# Reshaping a nanobody against dihydroneopterin aldolase

The surface this nanobody covers is built from strands bearing exposed aromatic rings, bordered by loops and by charged and polar side chains from helices. It belongs to 7,8-dihydroneopterin aldolase from Bacteroidota, an enzyme of folate synthesis.

Target sequence: MENRITINDIRSYAFHGCMAEEEKTGAFFRTDVEMETDFRQAAENDDISGTVNYAAVYGIVQAEMKIRSRLIENVAYRIFVSIKKTFPQIKHLRIRVAKLNPPMDGNVGSAAVEIND

Starting nanobody: DVQLVESGGGLVHPGGSLRLSCAASGRTFSIDAMGWFRQAPGKDREFVAAILWKSGTAYYADSVQGRFTISRDNDKNSVYLQMNSLKPEDTAVYYCAARLETSSGSGSSGWGYWGRGTQVTVSS

Structure prediction before any mutation:
Amino acid sequence: MENRITINDIRSYAFHGCMAEEEKTGAFFRTDVEMETDFRQAAENDDISGTVNYAAVYGIVQAEMKIRSRLIENVAYRIFVSIKKTFPQIKHLRIRVAKLNPPMDGNVGSAAVEIND
Amino acid sequence: DVQLVESGGGLVHPGGSLRLSCAASGRTFSIDAMGWFRQAPGKDREFVAAILWKSGTAYYADSVQGRFTISRDNDKNSVYLQMNSLKPEDTAVYYCAARLETSSGSGSSGWGYWGRGTQVTVSS
């Protein structure tokens, strides 16, 4: 049985990026988290101790988003490491961080990085 | 083009309140977000607050969290900044800014439209 917990569309305003405008004025970001973990007993017994607290995961994402990085790869990596350290029971973790409407030439809705294990 | 006109600035004592308004006109149908920025003398312009136009989701700089509230009125194409518990450090010219949706093929985006600013002075 493959068991997943997802937290989608976490919205943040942050200052990640190499460009001076990005550091000064900021941008909107979206983070998505997918975690594979065995919560079978928690589901059977209605026991919160047997699963991953998604409110805590949300808090980790927002805390890391407040720390400015030049690369969105770096903030995604920090989120990934922090979640894995806090919840070692996660078998597989997927983190996607997207900068919405990035300041670049062309018509781009978002630019994103994704980390999987 | 979008034009932005700020109002509501003024002189207030520490601990006081002011409400800023910004009316958008022109090609407003593609506005994705609106926000407030400020610039104190001799400093760089800094982010204060932003609101997503469709959802109403609001974002704040840490320095104003809990004291300022951004809101919008879609019918009037207006955004507001309620500023409470004002401090001398809040003294600045406050600028309204607008950001357009890029899904229409209009090129790269960011905060592309800015008002002329309104002065807020917090002094004892």
């Amino acid at each position: 049985m493959e068991n997943r917990i997802t937290i989608n569309d976490i919205r943040s305003y942050a200052f990640h990026g190499c460009m001076a405008e990005e550091e000064k004025t900021g941008a909107f970001f979206r983070t998505d988290v997918e975690m594979e973990t065995d919560f079978r007993q928690a589901a059977e017994n209605d026991d919160i101790s047997g699963t991953v607290n998604y409110a805590a995961v949300y808090g980790i994402v927002q805390a890391e988003m407040k720390i400015r990085s030049r690369l969105i790869e770096n903030v995604a990596y920090r989120i990934f490491v922090s979640i894995k350290k806090t919840f070692p029971q996660i078998k597989h973790l997927r983190i996607r961080v997207a900068k919405l409407n990035p300041p670049m030439d062309g018509n781009v809705g978002s630019a994103a990085v994704e980390i999987n294990d | 083009d979008v034009q932005l006109v700020e109002s509501g600035g003024g002189l207030v004592h520490p601990g006081g309140s002011l409400r800023l308004s910004c009316a958008a006109s022109g090609r407003t149908f593609s506005i994705d977000a609106m926000g407030w920025f400020r610039q104190a003398p001799g400093k760089d312009r800094e982010f204060v607050a932003a609101i997503l136009w469709k959802s109403g989701t609001a974002y704040y700089a840490d320095s104003v969290q809990g004291r300022f509230t951004i809101s919008r009125d879609n019918d009037k194409n207006s955004v507001y900044l309620q500023m409470n518990s004002l401090k001398p450090e809040d003294t600045a010219v406050y600028y309204c800014a607008a950001r357009l949706e890029t899904s229409s093929g209009s090129g790269s985006s960011g905060w592309g439209y800015w008002g002329r600013g309104t002065q807020v002075t917090v002094s004892s």

All structures and changes in binding described here are predicted by computation, not measured. Numbering runs sequentially along each chain, without an antibody numbering scheme.

At the start, the binder's A33, A50, L52, Y59, R99 and W111 gather around target F28, while F47, Y59 and W111 meet target Y13. Each mutant is built on and compared with the reference, the best design so far.

## Y59Q, G107R and S108T

Do these changes compromise recognition of the target? No, predicted recognition is about the same, and the reference stays.

In CDR2, Q59 rests against target R11, S12, Y13 and F28, as the tyrosine does. In CDR3, R107 only grazes the target and T108 makes no lasting contact. Binder T57 gains target R11 while A33 and R99 lose F28, so gains and losses may cancel.

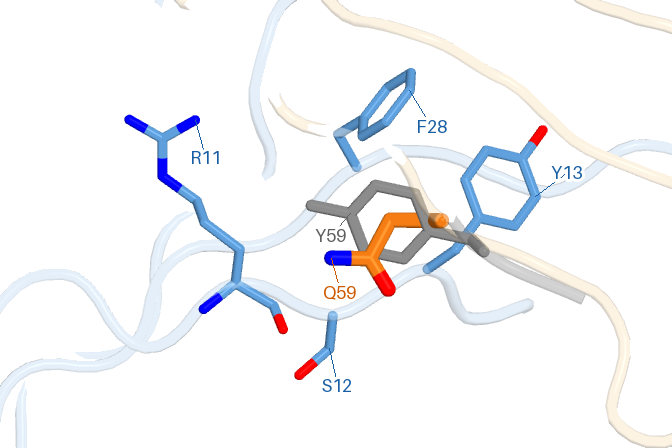
Y59Q beside target R11, S12, Y13 and F28, with the old side chain gray, the new one orange and target residues blue. The close-ups each come from a single predicted structure, whose polar contacts are dashed; the text goes by what most predictions agree on, which may be fewer bonds.

## S109N and W111I

Is binding preserved with these CDR3 changes? No, predicted binding is reduced.

The reference's S109 hydrogen-bonds to the backbone of target N101, and W111 lies against Y13 and F28, hydrogen-bonding to Y13. The mutant cannot be placed reliably. Isoleucine lacks tryptophan's broad ring and its donor, a plausible cause, though S109N may contribute.

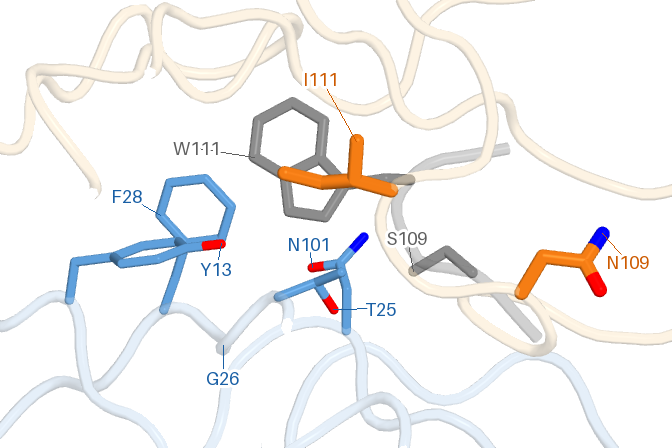
W111I and S109N with target Y13, T25, G26, F28 and N101.

## S103E and G105L

Is this pair predicted to strengthen or weaken binding? It is predicted to strengthen it greatly, and becomes the reference.

Both CDR3 positions merely brush the target, at N107 before and N101 after, so their own contacts do not explain the gain. The binder shifts: framework E46 meets target K24, and F47 forms a backbone hydrogen bond with K24 and touches T25. A50 leaves F28, and R99 loses its bond to N101. The changes may act through the loop's shape.

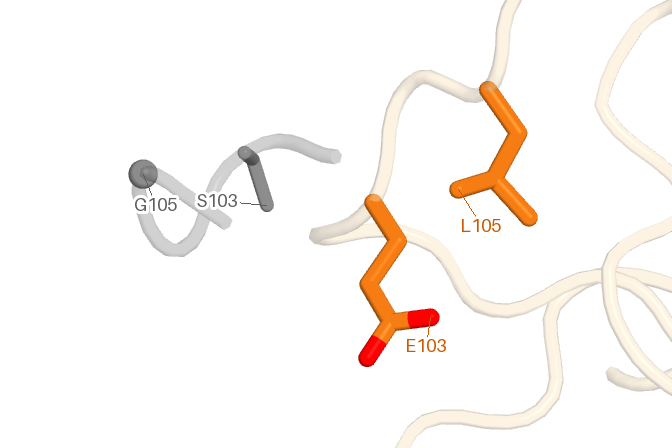
G105L and S103E, with the old binder laid onto the new pose and no target residue close enough to draw.

## L105R and S108G

Does this mutant outperform the reference? No, it is predicted to bind less well.

R105 skims target P103 and M104 instead of N101, and position 108, previously without steady contact, now lightly touches M19, E21, E22 and P103. The binder moves, bringing A50 to F28 and R99 to N101, but its E46 and F47 lose K24 and T25. The light loop contacts apparently do not compensate.

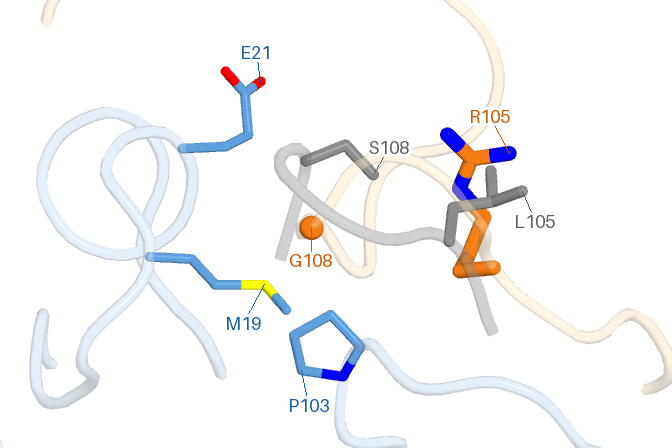
L105R and S108G with target M19, E21 and P103, the old binder laid onto the new pose.

## Y59F and G110E

Do these changes compromise recognition? Yes, severely, according to the prediction.

F59 keeps the tyrosine's neighbours but lacks the hydroxyl that, in this reference, bonds to the backbone of target R11. E110 puts a charge against nonpolar target A27, where glycine only brushed N101. As the pose shifts, binder E46, F47 and L52 lose K24, T25 and R11, respectively. Either change could be responsible.

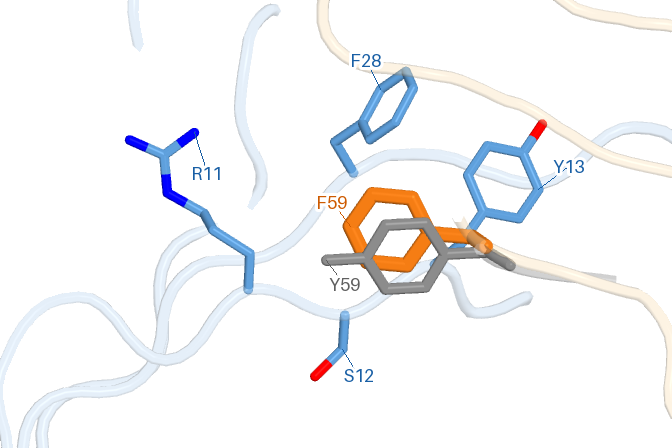
Y59F with target R11, S12, Y13 and F28.

## L52F and W111I

Is binding preserved in this mutant? No, predicted binding falls sharply, and no dependable pose emerges.

The reference's L52, in CDR2, fits against target R11 and F28, where a phenyl ring may be too bulky. W111I again removes the ring serving Y13 and F28. Its presence in both this mutant and the S109N mutant suggests that the tryptophan matters.

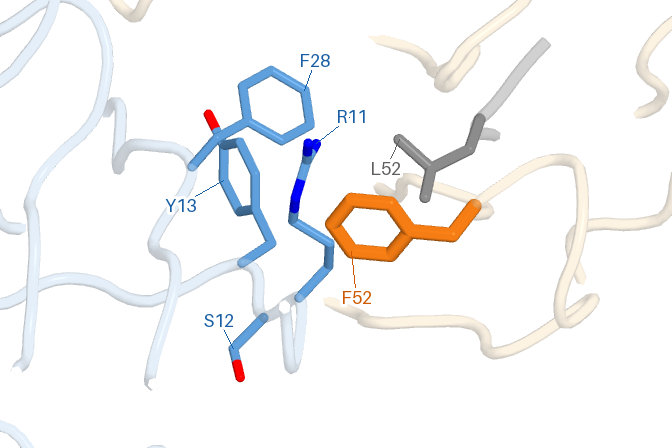
L52F with target R11, S12, Y13 and F28.

## L105H and S109V

Should these changes strengthen or weaken binding? They are predicted to weaken it greatly.

H105 gives up leucine's faint touch on target N101. The reference's S109 bonds to the backbone of G26 and sits against A27; valine, with no hydroxyl, lies by E21, E22 and P103 instead. The binder shifts, and E46 and F47 lose K24 and T25. Serine may help pin the loop in place.

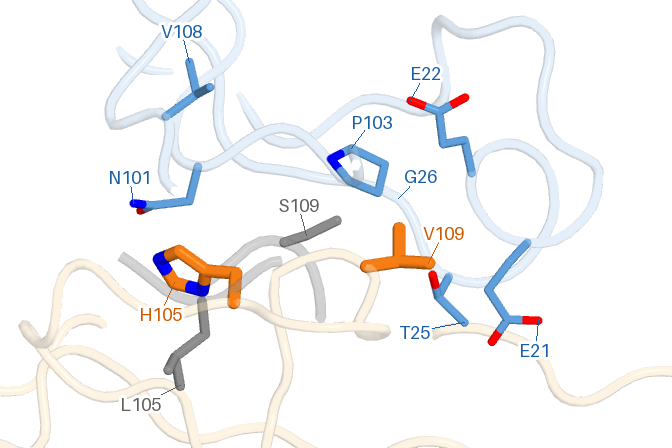
S109V and L105H with target E21, E22, T25, G26, N101, P103 and V108.

## Y59K and S106L

Does this mutant outperform the reference? No, it is predicted to do far worse, and its placement is uncertain.

Lysine replaces a ring that covers target R11, S12, Y13 and F28, and would bring positive charge near R11. That seems the likelier problem, since binder S106 only grazes target G106, but the changes are not tested apart.

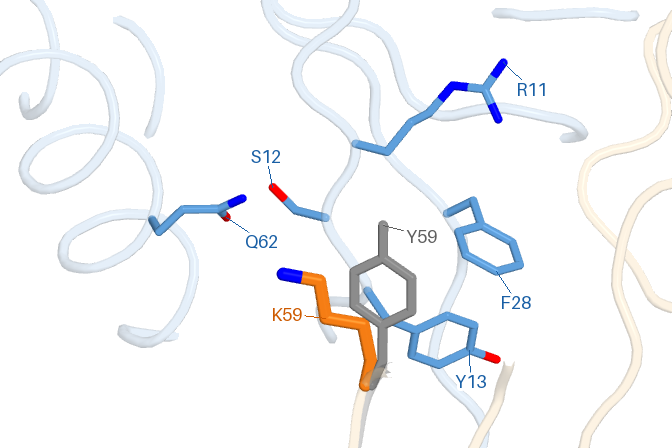
Y59K with target R11, S12, Y13, F28 and Q62, the mutant laid onto the earlier design's pose.

## L52E, S104R and G110I

Do these changes compromise recognition? No, predicted recognition improves, and this mutant becomes the reference.

E52 turns a packing contact with target R11 into a salt bridge while keeping F28. I110 lays a hydrophobic side chain on A27 and F28, where glycine offers none. R104 trades serine's hydrogen bonds to N101 and N107 for contact with G106.

The pose shifts: binder A50 regains F28, S109 bonds to T25, and framework W114 meets T25. E46 and F47 lose K24 and T25, so those contacts appear replaceable. Charge pairing and hydrophobic cover both plausibly help, though neither is isolated.

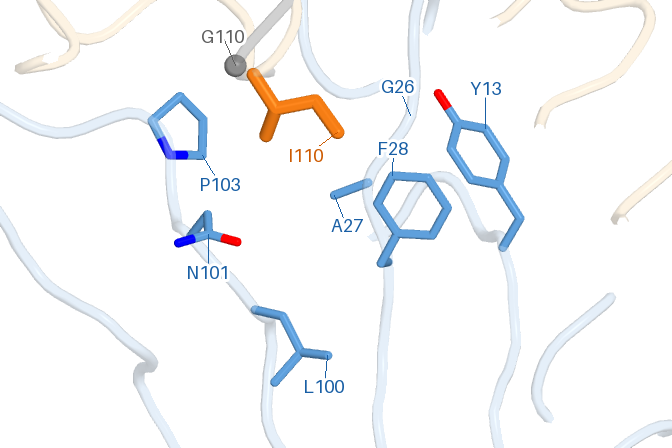
G110I with target Y13, G26, A27, F28, L100, N101 and P103, the old binder laid onto the new pose.

## G107A and I110F

Is binding preserved with these larger side chains? No, it is predicted to drop.

A107 settles on target M104, which glycine only skims. F110 adds N101 to isoleucine's A27 and F28, and binder R45 gains a salt bridge with E21. However, S109 loses its bond to T25 and W111 loses F28, suggesting that the extra bulk displaces more valuable contacts.

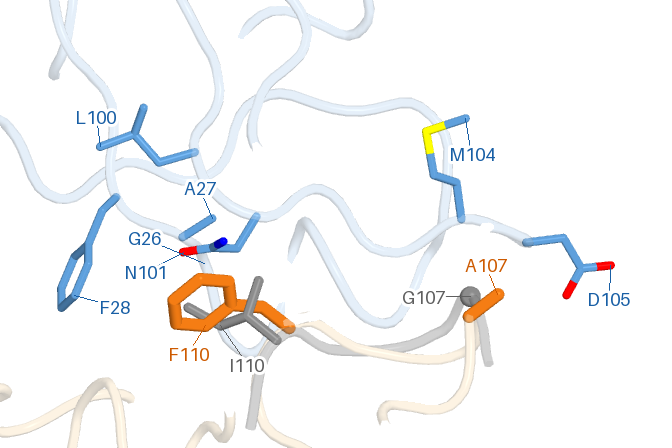
I110F and G107A with target G26, A27, F28, L100, N101, M104 and D105.

## G107S and S109I

Is this pair predicted to strengthen or weaken binding? The prediction is much weaker binding.

S107 retains only a faint touch on target M104. I109 cannot make serine's hydrogen bond to T25 and finds no stable partner, while binder E52 and I110 both lose F28. Disturbing this stretch of CDR3 seems to loosen the aromatic contact nearby.

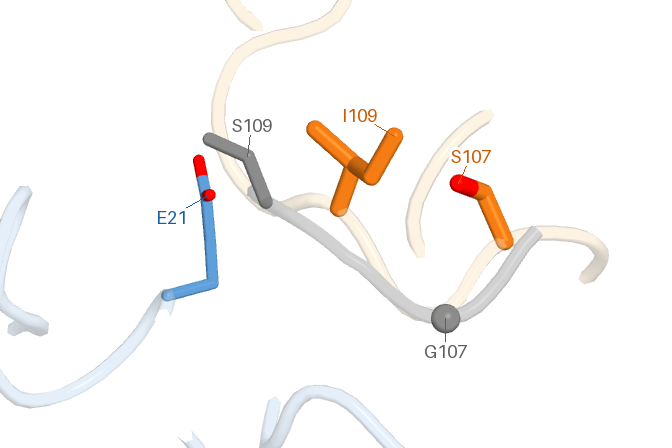
G107S and S109I with target E21, the old binder laid onto the new pose.

## Y59T, G107W and S109M

Does this mutant outperform the reference? No, it falls far short in prediction and has no trustworthy pose.

Threonine is probably too short to span target R11, S12, Y13 and F28 as Y59 does. Tryptophan adds great bulk near M19, P103 and M104, and methionine removes the hydroxyl that bonds to T25. Any of these could contribute.

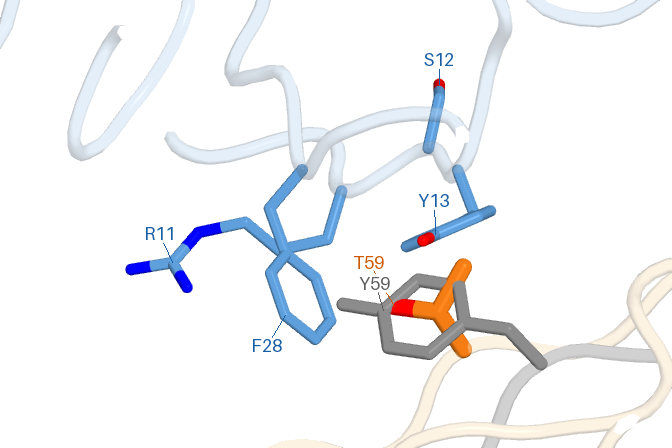
Y59T with target R11, S12, Y13 and F28.

## A50Y, E52W and R99L

Do these changes compromise recognition? Yes, predicted recognition suffers badly, and the complex cannot be modelled with confidence.

In the reference, small A50 sits against target Y13 and F28, and E52 pairs with R11. Large rings at both CDR2 positions may crowd this patch, and the salt bridge is forfeited. The effect of R99L, in CDR3 beside target N101, cannot be separated out.

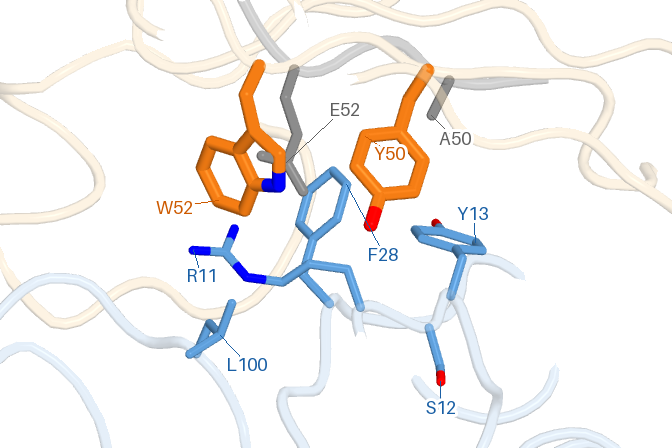
E52W and A50Y with target R11, S12, Y13, F28 and L100.

## D32Y, E52W and I110S

Is binding preserved here? No, predicted binding is greatly reduced.

In CDR1, Y32 reaches target R11 and F28, whereas aspartate only brushes N101. W52 exchanges the salt bridge for packing across R11, S12, Y13 and F28. S110 keeps F28 and bonds to the backbone of L100 but loses A27.

The shifted binder pairs E101 with target R11 and returns F47 to K24 and T25, yet A50 loses F28 and Y59 loses R11 and S12. The new rings seem to displace established contacts.

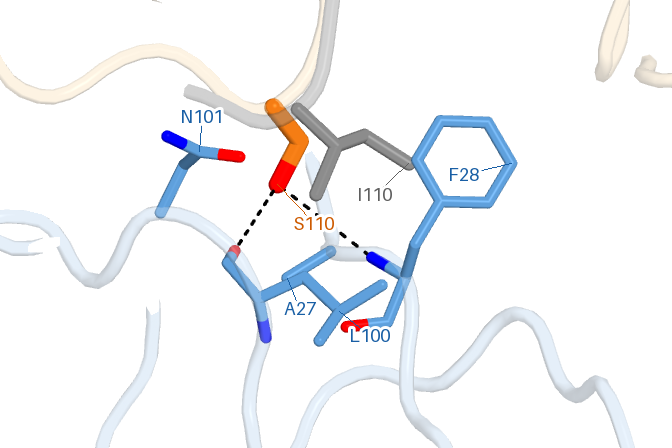
I110S with target A27, F28, L100 and N101, the old binder laid onto the new pose.

## D32E and R99L

Is this pair predicted to strengthen or weaken binding? It is predicted to strengthen it, and becomes the reference.

E32, one carbon longer than aspartate, turns a glancing contact with target N101 into a hydrogen bond. L99 rests against N101 as arginine does, without the charge. The added reach is an appealing explanation, although leucine may share the credit.

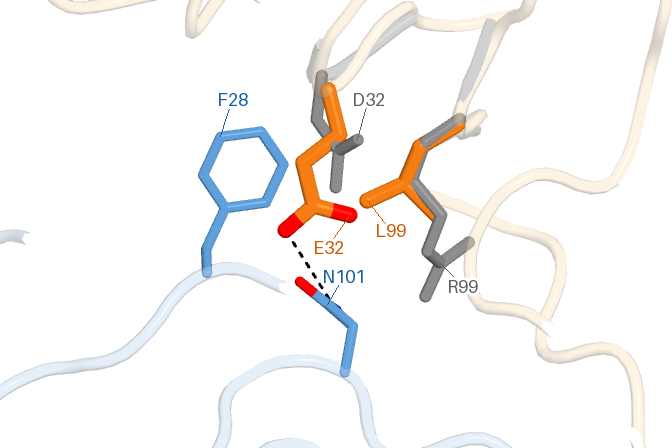
R99L and D32E with target F28 and N101.

## Y59R and L105T

Does this mutant outperform the reference? No, it is expected to bind more weakly.

R59 keeps target R11 and Y13 but loses S12 and F28, and binder A50 loses Y13 and F28. T105, like leucine, only skims the loop around target M104. Thinner aromatic cover and positive charge beside R11 are likely causes.

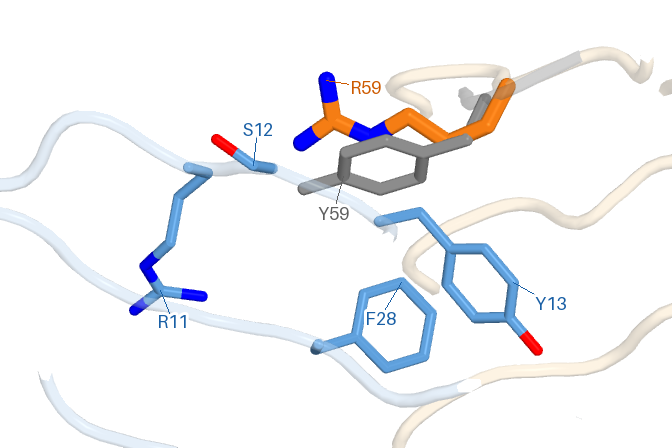
Y59R with target R11, S12, Y13 and F28.

## E52V, G107K and S109L

Do these changes compromise recognition? Yes, the predicted loss is large.

V52 keeps target F28 but cannot form the salt bridge with R11. L109 swaps serine's bond to T25 for contact with E21. K107 engages M104 and D105 more closely than glycine, including a backbone hydrogen bond to M104, but binder A50 loses Y13 and I110 loses F28. Gains at the edge apparently cannot repay losses at the centre.

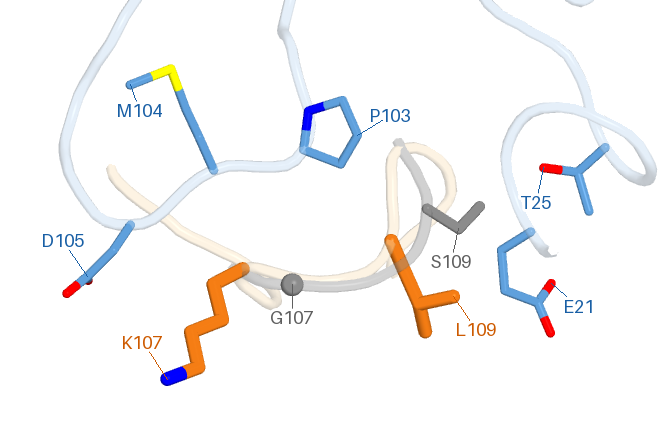
G107K and S109L with target E21, T25, P103, M104 and D105.

## What this target wants from a binder

The best design carries D32E, L52E, R99L, S103E, S104R, G105L and G110I. It is predicted to bind far better than the starting nanobody, with a confidently modelled interface.

Its sequence: DVQLVESGGGLVHPGGSLRLSCAASGRTFSIEAMGWFRQAPGKDREFVAAIEWKSGTAYYADSVQGRFTISRDNDKNSVYLQMNSLKPEDTAVYYCAALLETERLSGSSIWGYWGRGTQVTVSS

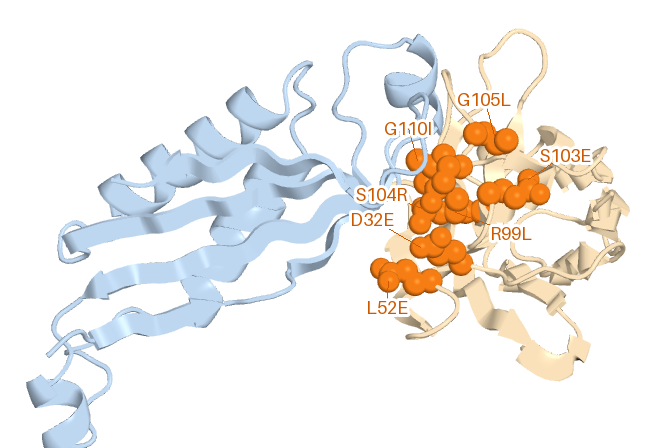
The whole final complex, with the target pale blue, the binder pale orange and side chains that differ from the start as orange spheres.

The predictions favor close cover of target Y13 and F28, with small binder residues at 33 and 50, aromatic ones at 47, 59 and 111, and a branched hydrophobic one at 110. W111 also supplies a hydrogen bond to Y13. Tyrosine is the best-supported choice at 59, though glutamine is tolerated in one combination.

Around this centre, they favor matched polar partners: binder E52 for target R11, D62 for K66, E32 for N101 and S109 for T25. Binder L99 also meets N101, and F37 and W114 meet T25. E103 and L105 arrive with the largest predicted gain, but their role seems indirect.

The predictions argue against large rings at 50 and 52, positive charge at 59, and replacing S109 or W111. Extra contacts at the rim appear a poor trade when they loosen the hold on F28. Because every mutant combines changes, these preferences for single positions remain inferences.